# Successive changes to a minibinder for a Viridibacillus BRCT domain-containing protein

The target is a BRCT domain-containing protein from Viridibacillus.

Target sequence: MDFVAIDIETANQWRDSICSIGLVKVVNGEIQDTLYTYINPEQPFDEYHTHQHGLTAEMVQHAPTFKEFYPTLCRWLNNQFVVAHYVKYDENVIQESCESIQQLSPYCRYGCSFELAQKAFPNLSNYKLTSVASNLSIPLSMENADLIASIVLTISKMKNIQQINRLFNSTFENSQNVTLSMNAPFFKGKTVVFTGGLQGMTRSSAAQKLRQAGGIFSNIVSKQTNYLVISRNSIEHSESGHKSSKFQKAEHLIATGHSIQLMHEELFIEKLK

Starting binder sequence: MRFLARRSFLDEDGNRRYFALFADDDDDQELVELSEADYEELRREYGNSGNYAALYRFYLRYRRRRQ

Here is the predicted structure of the unmutated complex.
Amino acid sequence: MDFVAIDIETANQWRDSICSIGLVKVVNGEIQDTLYTYINPEQPFDEYHTHQHGLTAEMVQHAPTFKEFYPTLCRWLNNQFVVAHYVKYDENVIQESCESIQQLSPYCRYGCSFELAQKAFPNLSNYKLTSVASNLSIPLSMENADLIASIVLTISKMKNIQQINRLFNSTFENSQNVTLSMNAPFFKGKTVVFTGGLQGMTRSSAAQKLRQAGGIFSNIVSKQTNYLVISRNSIEHSESGHKSSKFQKAEHLIATGHSIQLMHEELFIEKLK
Amino acid sequence: MRFLARRSFLDEDGNRRYFALFADDDDDQELVELSEADYEELRREYGNSGNYAALYRFYLRYRRRRQ
């Protein structure tokens, strides 16, 4: 999976008023290089655009012009598959900006992460970049180009399609279950302990899915435990006065101020999705 | 000092390196390598627009290390 994610902001309604560019290069499914730069559009900012992206003339007044940045843009985009969220806008902005400096547009192919998300998840309430990222549990603290790259990589993993052209040409089945990839970040870096047998999957399968999501499986409740997953059977035994040693240890650690959370098996399975 | 750009990349050993580009009042540019924590703080502060005090604190911290 090789591509470049791009995000462009403009100062005003004119398409040659670029005021910032974000770039993320992905090589073999891994973010290789990132660049975020201000561009001096040499044009006024209007209130609508400043309200949308927060950039002002003062912020960018000492940044390179588009003409000065153009060689770098070509080095990033030439011979690449380039992804933007609502890509027709970005493609037109690049084309008009290049024409304004009497240069050719970069030689690349475009894909639209907005359209990709619509095909992959046809039932979202909207397909704004932050809404798609949020539904995939991608941290919104990321910048827009990072969000675009992360969306593409997440969908690639969920659909098991590693080639960029195949991914953007796919029709995807309208599957009802959002796959585990949409919930993968929830357990990243989290230590999880199971108590009792799971009803919806084997312990081995649950541990494997947890590790694939970046979580840490453990058999021992400790100060490092983030979640203790409680099966329905463990709940029934607890209510009848039978508590596992893991359950009891977790309760003790919680009572002494440690941040262990009890989680029902059903919620664990939901958060894996 | 004014923020112009930031970059990260994966080096030959697989370690991610983080950089920011600043300009002084004379438009002389300085490329500064940041820790991951400082880079992420820069991203958060800059996303809030107009937090130049945080950017200046980052620059001063790096300048003292380089002197």
């Amino acid at each position: 999976m090789d591509f470049v994610a791009i995000d462009i902001e403009t100062a005003n309604q004119w398409r040659d008023s670029i005021c910032s560019i974000g770039l993320v290069k992905v090589v073999n499914g891994e973010i290789q290089d990132t660049l975020y730069t201000y561009i001096n559009p040499e044009q006024p900012f209007d209130e609508y655009h400043t309200h949308q992206h927060g950039l002002t003339a003062e912020m960018v007044q000492h940044a390179p012009t588009f003409k000065e940045f153009y060689p770098t843009l070509c080095r990033w985009l030439n011979n690449q598959f380039v992804v933007a969220h609502y890509v027709k806008y970005d493609e037109n902005v690049i084309q008009e900006s290049c024409e304004s400096i009497q240069q050719l547009s970069p030689y690349c192919r475009y894909g639209c992460s907005f359209e990709l998300a619509q095909k992959a998840f046809p039932n979202l309430s909207n397909y704004k970049l932050t809404s798609v990222a949020s539904n995939l549990s991608i941290p919104l603290s990321m910048e827009n180009a990072d969000l675009i790259a992360s969306i593409v990589l997440t969908i690639s993993k969920m659909k098991n399609i590693q080639q960029i052209n195949r991914l953007f040409n796919s029709t995807f089945e309208n599957s009802q279950n959002v796959t585990l990839s949409m919930n993968a970040p929830f357990f990243k870096g989290k230590t999880v302990v199971f108590t009792g047998g799971l009803q919806g999957m084997t312990r081995s399968s649950a541990a494997q899915k947890l590790r694939q999501a970046g979580g840490i499986f453990s058999n021992i409740v400790s100060k490092q435990t983030n979640y203790l997953v409680i099966s329905r059977n463990s709940i029934e035994h607890s209510e009848s006065g039978h508590k596992s040693s893991k359950f009891q240890k977790a309760e003790h650690l919680i009572a002494t101020g440690h941040s262990i959370q009890l989680m029902h098996e059903e919620l664990f399975i939901e958060k894996l999705k | 000092m004014r923020f112009l750009a930031r970059r990260s990349f994966l080096d030959e050993d697989g370690n991610r390196r983080y950089f920011a580009l600043f300009a002084d009042d004379d438009d002389d540019q300085e490329l500064v390598e940041l820790s991951e924590a400082d880079y992420e703080e820069l991203r958060r502060e800059y996303g809030n627009s107009g937090n130049y005090a945080a950017l200046y604190r980052f620059y001063l911290r790096y300048r003292r290390r380089r002197q």

All structures here are predictions, and every binding outcome is inferred from them rather than measured.

## Round 1: R7→L

The R7→L variant is predicted to be a worse binder than the starting design. R7, in the binder's first strand, forms a salt bridge with target D33. With leucine, the complex cannot be modelled reliably, plausibly because a hydrocarbon side chain offers the aspartate no counter-charge. The starting sequence remains the working design.

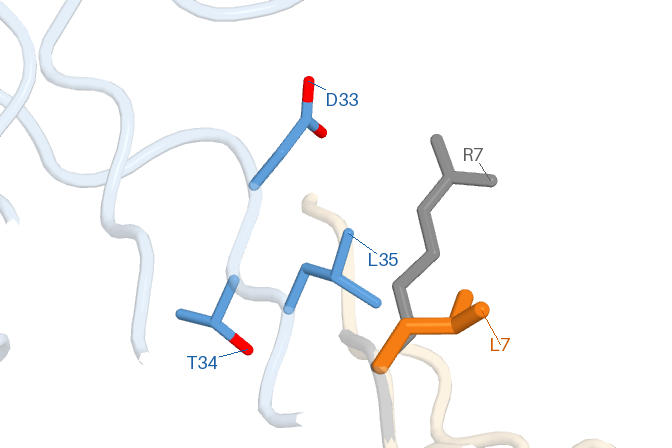
R7→L beside target D33, T34 and L35, with the old side chain in gray, the new one in orange and target residues in blue. These views use one predicted model apiece and draw its polar contacts as dashes; a bond that most other predictions lack is treated as absent in the text.

## Round 2: L10→N

With L10→N, the binder's predicted hold on the target stays about the same. Further along the first strand, L10 rests against target E30 and Q32 and pairs with the Q32 backbone. Asparagine keeps that pairing and replaces the packing with hydrogen bonds to Q32 and the backbone of target I31. The exchange appears even, and leucine stays.

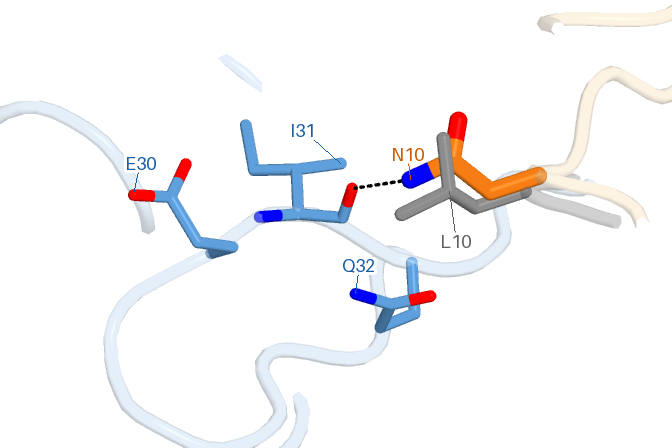
L10→N with target E30, I31 and Q32.

## Round 3: L4→I, A5→K, F9→Y and Y52→E

Together, these changes weaken predicted affinity. In the binder's first strand, L4 pairs with the backbone of target Y38 and lies against target H62 and A63, while A5 meets target T37 and F9 meets target D33. Binder Y52, in the second helix, grazes target M59. The variant has no dependable placement. A long lysine may crowd the space alanine fills, but no single change can be blamed, and all are dropped.

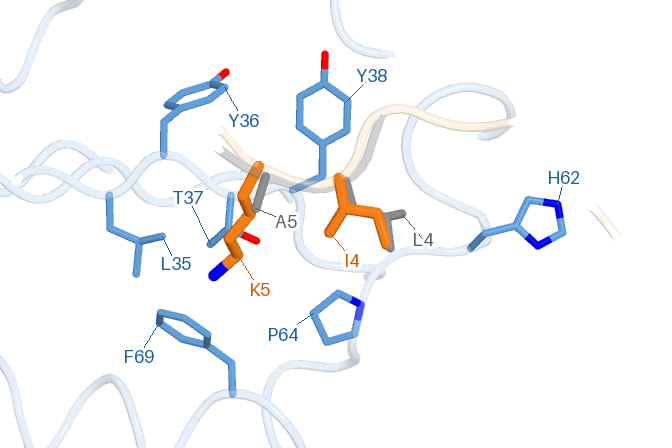
L4→I and A5→K laid onto the earlier design's pose, near target L35–Y38, H62, P64 and F69.

## Round 4: G50→K

The G50→K mutant should bind more avidly than the working design, according to the prediction. Glycine, in the loop between the binder's helices, makes no lasting contact. Lysine reaches target M59, probably using its aliphatic stem against the methionine. The backbone of binder G47 also gains a hydrogen bond to target Y38, although binder L10 leaves target E30 and binder Y46 leaves Y38. This variant becomes the working design.

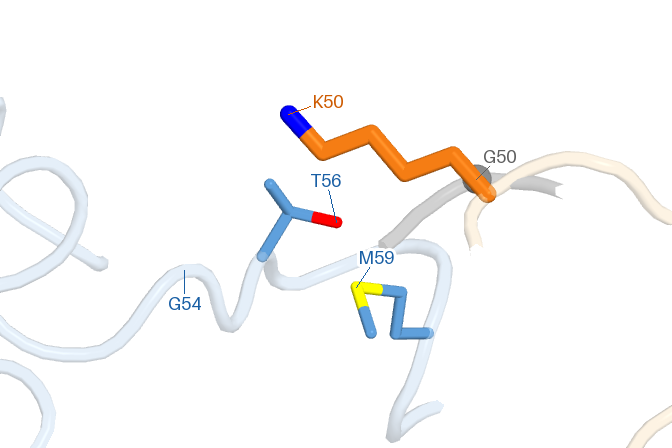
G50→K with target G54, T56 and M59.

## Round 5: R2→K and L10→G

The expectation is that R2→K and L10→G together weaken binding greatly. At opposite ends of the binder's first strand, R2 lies against target H62, and L10 both touches and pairs with target Q32. No credible complex emerges for the variant. Lysine lacks arginine's flat guanidinium group, and glycine tends to destabilize strands, so either could contribute. Neither is kept.

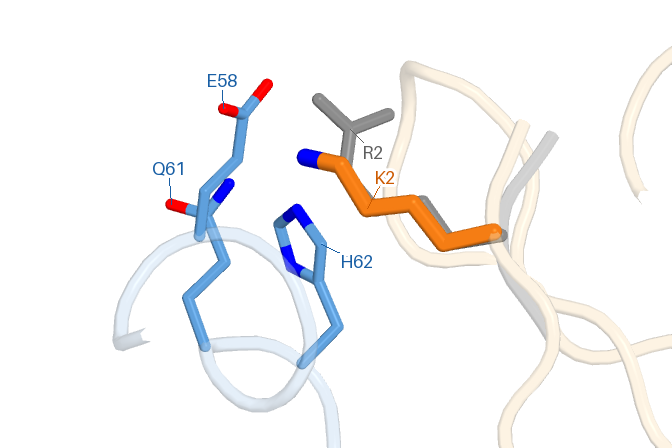
R2→K with target E58, Q61 and H62.

## Round 6: R16→A and Y39→A

The variant carrying R16→A and Y39→A is predicted to be a far worse binder than the working design. R16, in the binder's second strand, hydrogen-bonds to the backbone of target I31, while Y39, in the first helix, only brushes target T34. With both shortened, the binding mode is uncertain. Alanine cannot supply the arginine's bond, and removing the ring may also unsettle the binder's fold. Both changes are discarded.

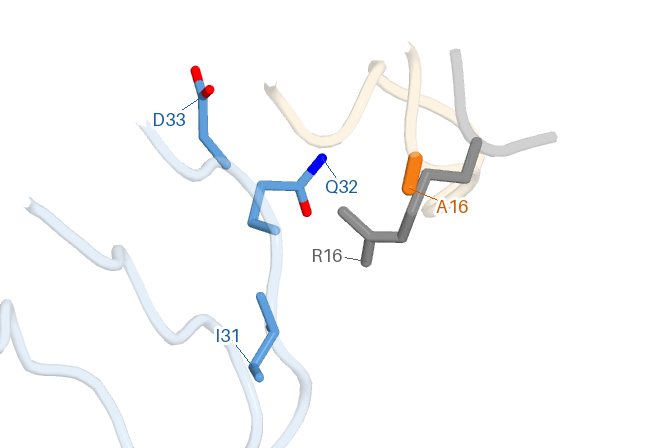
R16→A laid onto the earlier design's pose, beside target I31, Q32 and D33.

## Round 7: Y52→F

With Y52→F, the binder's hold is expected to loosen. In the working design, binder Y52 rests on E58 in a target helix, whereas phenylalanine settles on neighbouring M59. Binder R43 loses its packing against target E143, and binder G47 its bond to target Y38. The hydroxyl may suit the acidic surroundings and help position the binder. Tyrosine is retained.

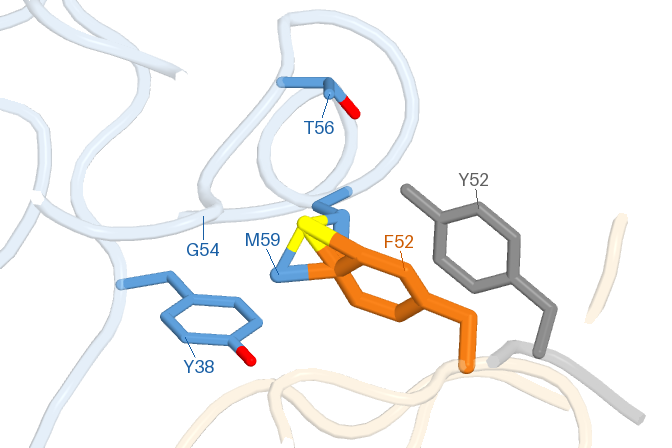
Y52→F with target Y38, G54, T56 and M59, the old binder laid onto the new pose.

## Round 8: Y39→F

Y39→F lowers predicted affinity. Either ring at this position in the binder's first helix makes only glancing contact with target T34, and binder R43 even gains a salt bridge with target D146. The contacts do not explain the decline, and the change is not adopted.

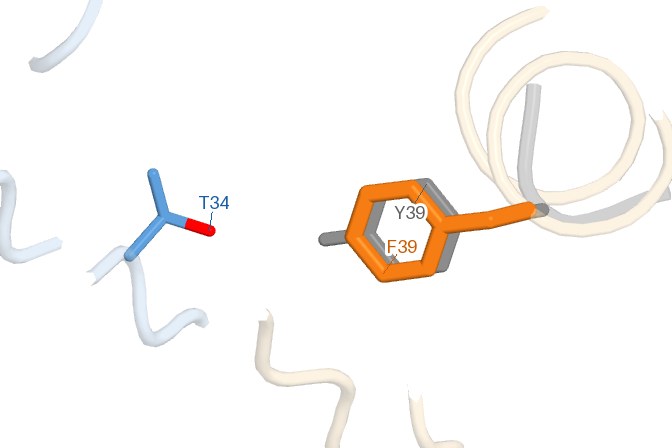
Y39→F beside target T34.

## Round 9: Y52→M

As modelled, the Y52→M mutant should bind less avidly than the working design. The binder's tyrosine lies against target E58, but the flexible methionine finds no persistent partner. Taken with the phenylalanine result, this suggests that hydrophobic bulk is insufficient here and that the hydroxyl-bearing ring fits better. Y52 stays.

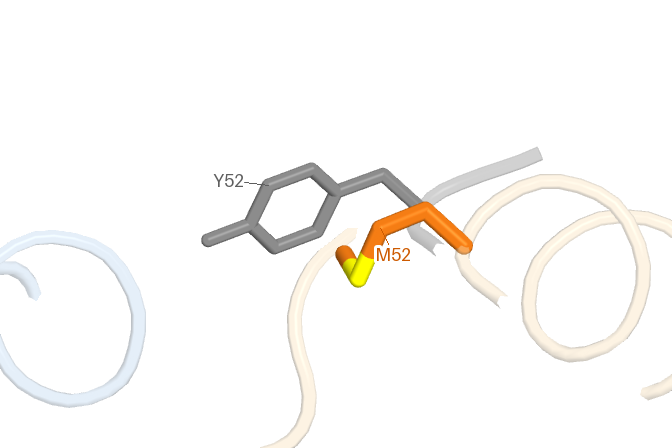
Y52→M with the old binder laid onto the new pose and no target residue close enough to be drawn.

## Round 10: M1→R

The prediction is that M1→R weakens binding severely. The binder's N-terminal methionine has no stable contact with the target, yet the arginine variant cannot be placed with confidence. No lost contact at this position accounts for the result, and methionine remains.

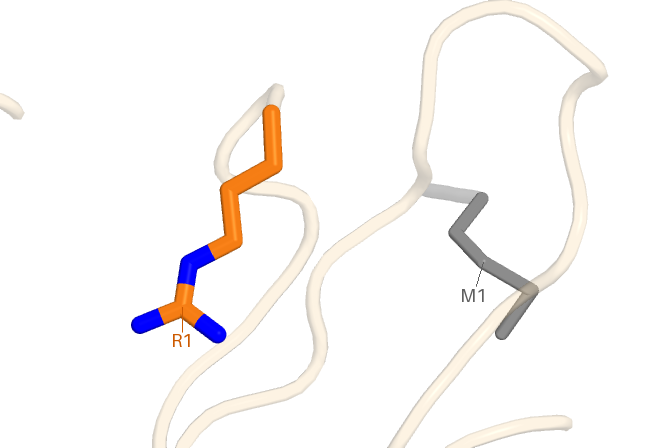
M1→R laid onto the earlier design's pose, with no target residue close enough to be drawn.

## Round 11: F3→D and E36→R

The F3→D, E36→R variant is computed to be a worse binder than the working design. F3, in the binder's first strand, packs against target Y36 and Y38, whereas aspartate scarcely reaches Y38. Binder position 36, in the first helix, stays clear of the target with either residue. Binder R2 gains a hydrogen bond to the backbone of target E58, but binder R6, D27 and G47 lose contacts with target Y36, H62 and Y38, respectively. Lost aromatic packing is the likelier cause, though it is not isolated. Neither change carries forward.

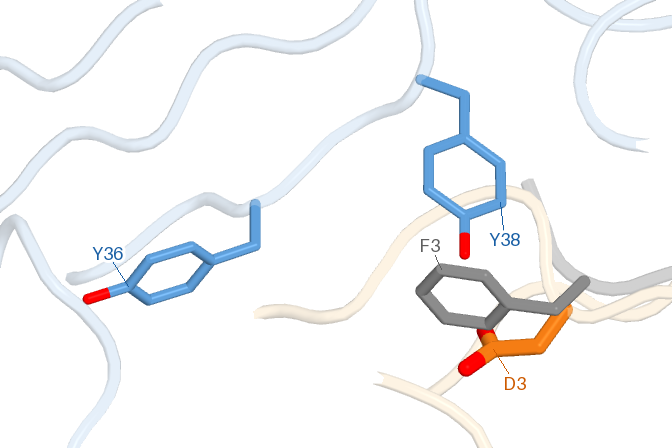
F3→D with target Y36 and Y38.

## Round 12: F3→M, S8→A, L10→Q and R44→S

With these changes, the binder's predicted hold loosens sharply. In its first strand, F3 covers target Y36 and Y38, S8 bonds to target T34 through both backbone and side chain, and L10 pairs with target Q32. Binder R44, in the first helix, has no regular partner. The variant yields no trustworthy complex. Losing both a ring and a hydroxyl may be responsible, but the effects cannot be separated, and the set is rejected.

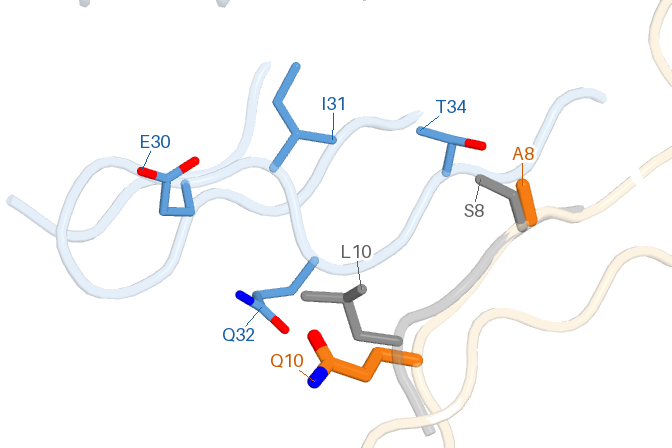
S8→A and L10→Q with target E30, I31, Q32 and T34.

## Round 13: R7→Y

R7→Y greatly reduces predicted affinity. Tyrosine gives up the binder's salt bridge with target D33 and leans on target L35. Binder F9 also loses contact with D33, while binder R16 gains a hydrogen bond to the backbone of target Q32. Since leucine also fares poorly, position 7 probably needs its positive charge, and arginine is kept.

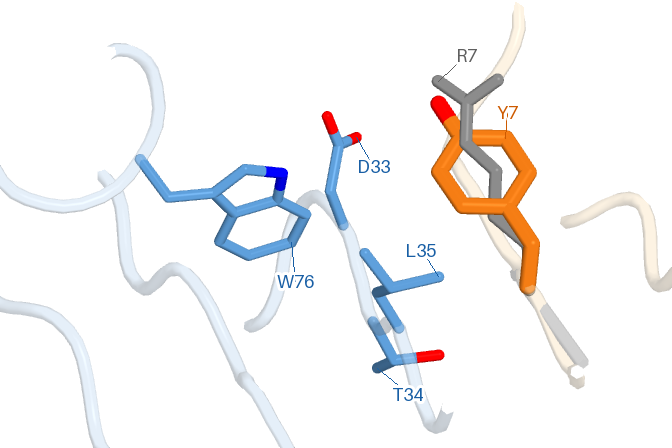
R7→Y with target D33, T34, L35 and W76, the old binder laid onto the new pose.

## Round 14: L10→K and D27→G

The L10→K, D27→G mutant is expected to bind more avidly than the working design. Binder K10 preserves the backbone pairing with target Q32 and, in place of leucine's packing there, forms a salt bridge with target E30. In the binder's third strand, glycine gives up the hydrogen bond from D27 to target H62, but the backbone of binder D25 now bonds to that histidine, and binder R2 no longer rests on it. The charge pair or the rearrangement could explain the gain. Both changes enter the working design.

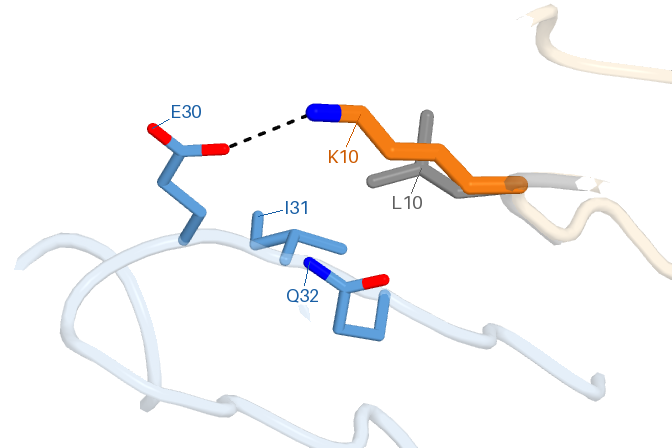
L10→K with target E30, I31 and Q32.

## Round 15: S8→T, G47→A, S49→T and Y62→L

These changes are predicted to strengthen binding. Binder T8 keeps all of serine's hydrogen bonds to target T34. In the loop between the binder's helices, A47 retains the backbone bond to target Y38, and T49, like serine, just skims target M59. Binder position 62, in the second helix, remains away from the interface. These unchanged contacts do not explain the gain, although threonine's preference for strands and alanine's lower flexibility might steady the bound shape. All four are carried forward.

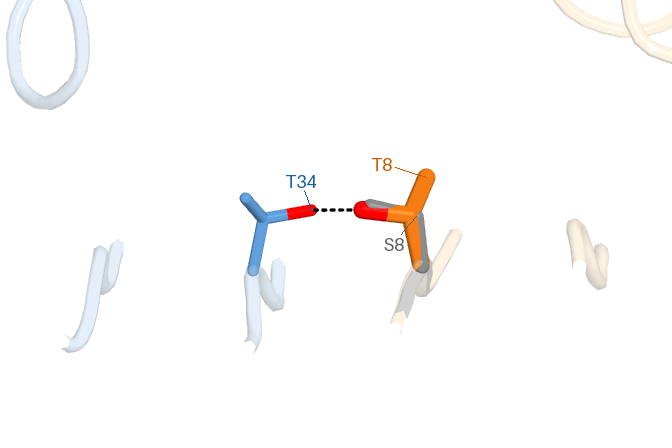
S8→T beside target T34.

## Round 16: R2→V and L4→D

The R2→V, L4→D variant is predicted to be a far worse binder than the working design. Binder R2 now forms a salt bridge with target E58, which valine cannot make. At binder position 4, aspartate keeps the pairing with target Y38 and the contact with target A63, and adds a backbone hydrogen bond involving target T37, but loses leucine's packing on target H62. Binder F3, R6 and A23 also lose packing against target Y38, E143 and H62, respectively. Removing a favorable charge and putting an acid in a packed site may both be costly. Neither change is kept.

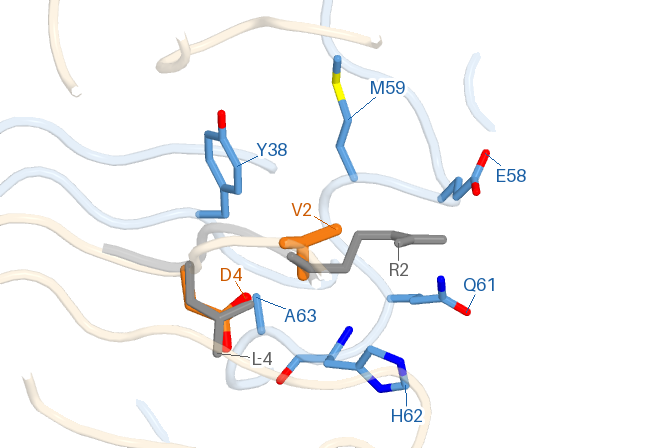
L4→D and R2→V with target Y38, E58, M59, Q61, H62 and A63.

## The resulting design and what the target favors

The best design overall comes from round 15 and carries S8→T, L10→K, D27→G, G47→A, S49→T, G50→K and Y62→L. It is predicted to bind far better than the starting design, with a confidently modelled interface.

Final binder sequence: MRFLARRTFKDEDGNRRYFALFADDDGDQELVELSEADYEELRREYANTKNYAALYRFYLRLRRRRQ

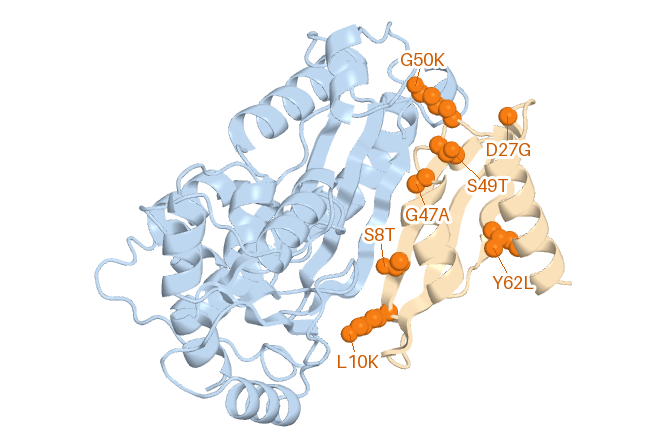
The whole final complex, with the target in pale blue, the binder in pale orange and the side chains that differ from the start as orange spheres.

The predictions favor a binder that lays a strand alongside the target's own, with binder positions 4, 6, 8 and 10 pairing with the backbones of target Y38, Y36, T34 and Q32. Arginines meet the target's acids: binder R7 pairs with D33, R2 with E58, and R6 and R43 with E143. Binder R16 adds a bond to the backbone of target I31. Position 10 accepts leucine, asparagine or lysine, and the lysine's salt bridge with target E30 does not persist in the final model.

The favored designs also keep an aromatic ring at binder position 3 against target Y38, leucine at 4 against target H62 and A63, and a small hydroxyl-bearing residue at 8 beside target T34. At the target helix, they place binder K50 on M59 and binder Y52 on E58.

The predictions argue against uncharged replacements for binder R7 and against exchanging Y52 for phenylalanine or methionine. Acids at binder positions 3 and 4 and glycine at 10 also look unfavorable, though each appears only alongside another change. Binder M1 and Y39 are best left as they are, since substitutions there weaken predicted binding despite little or no direct contact with the target.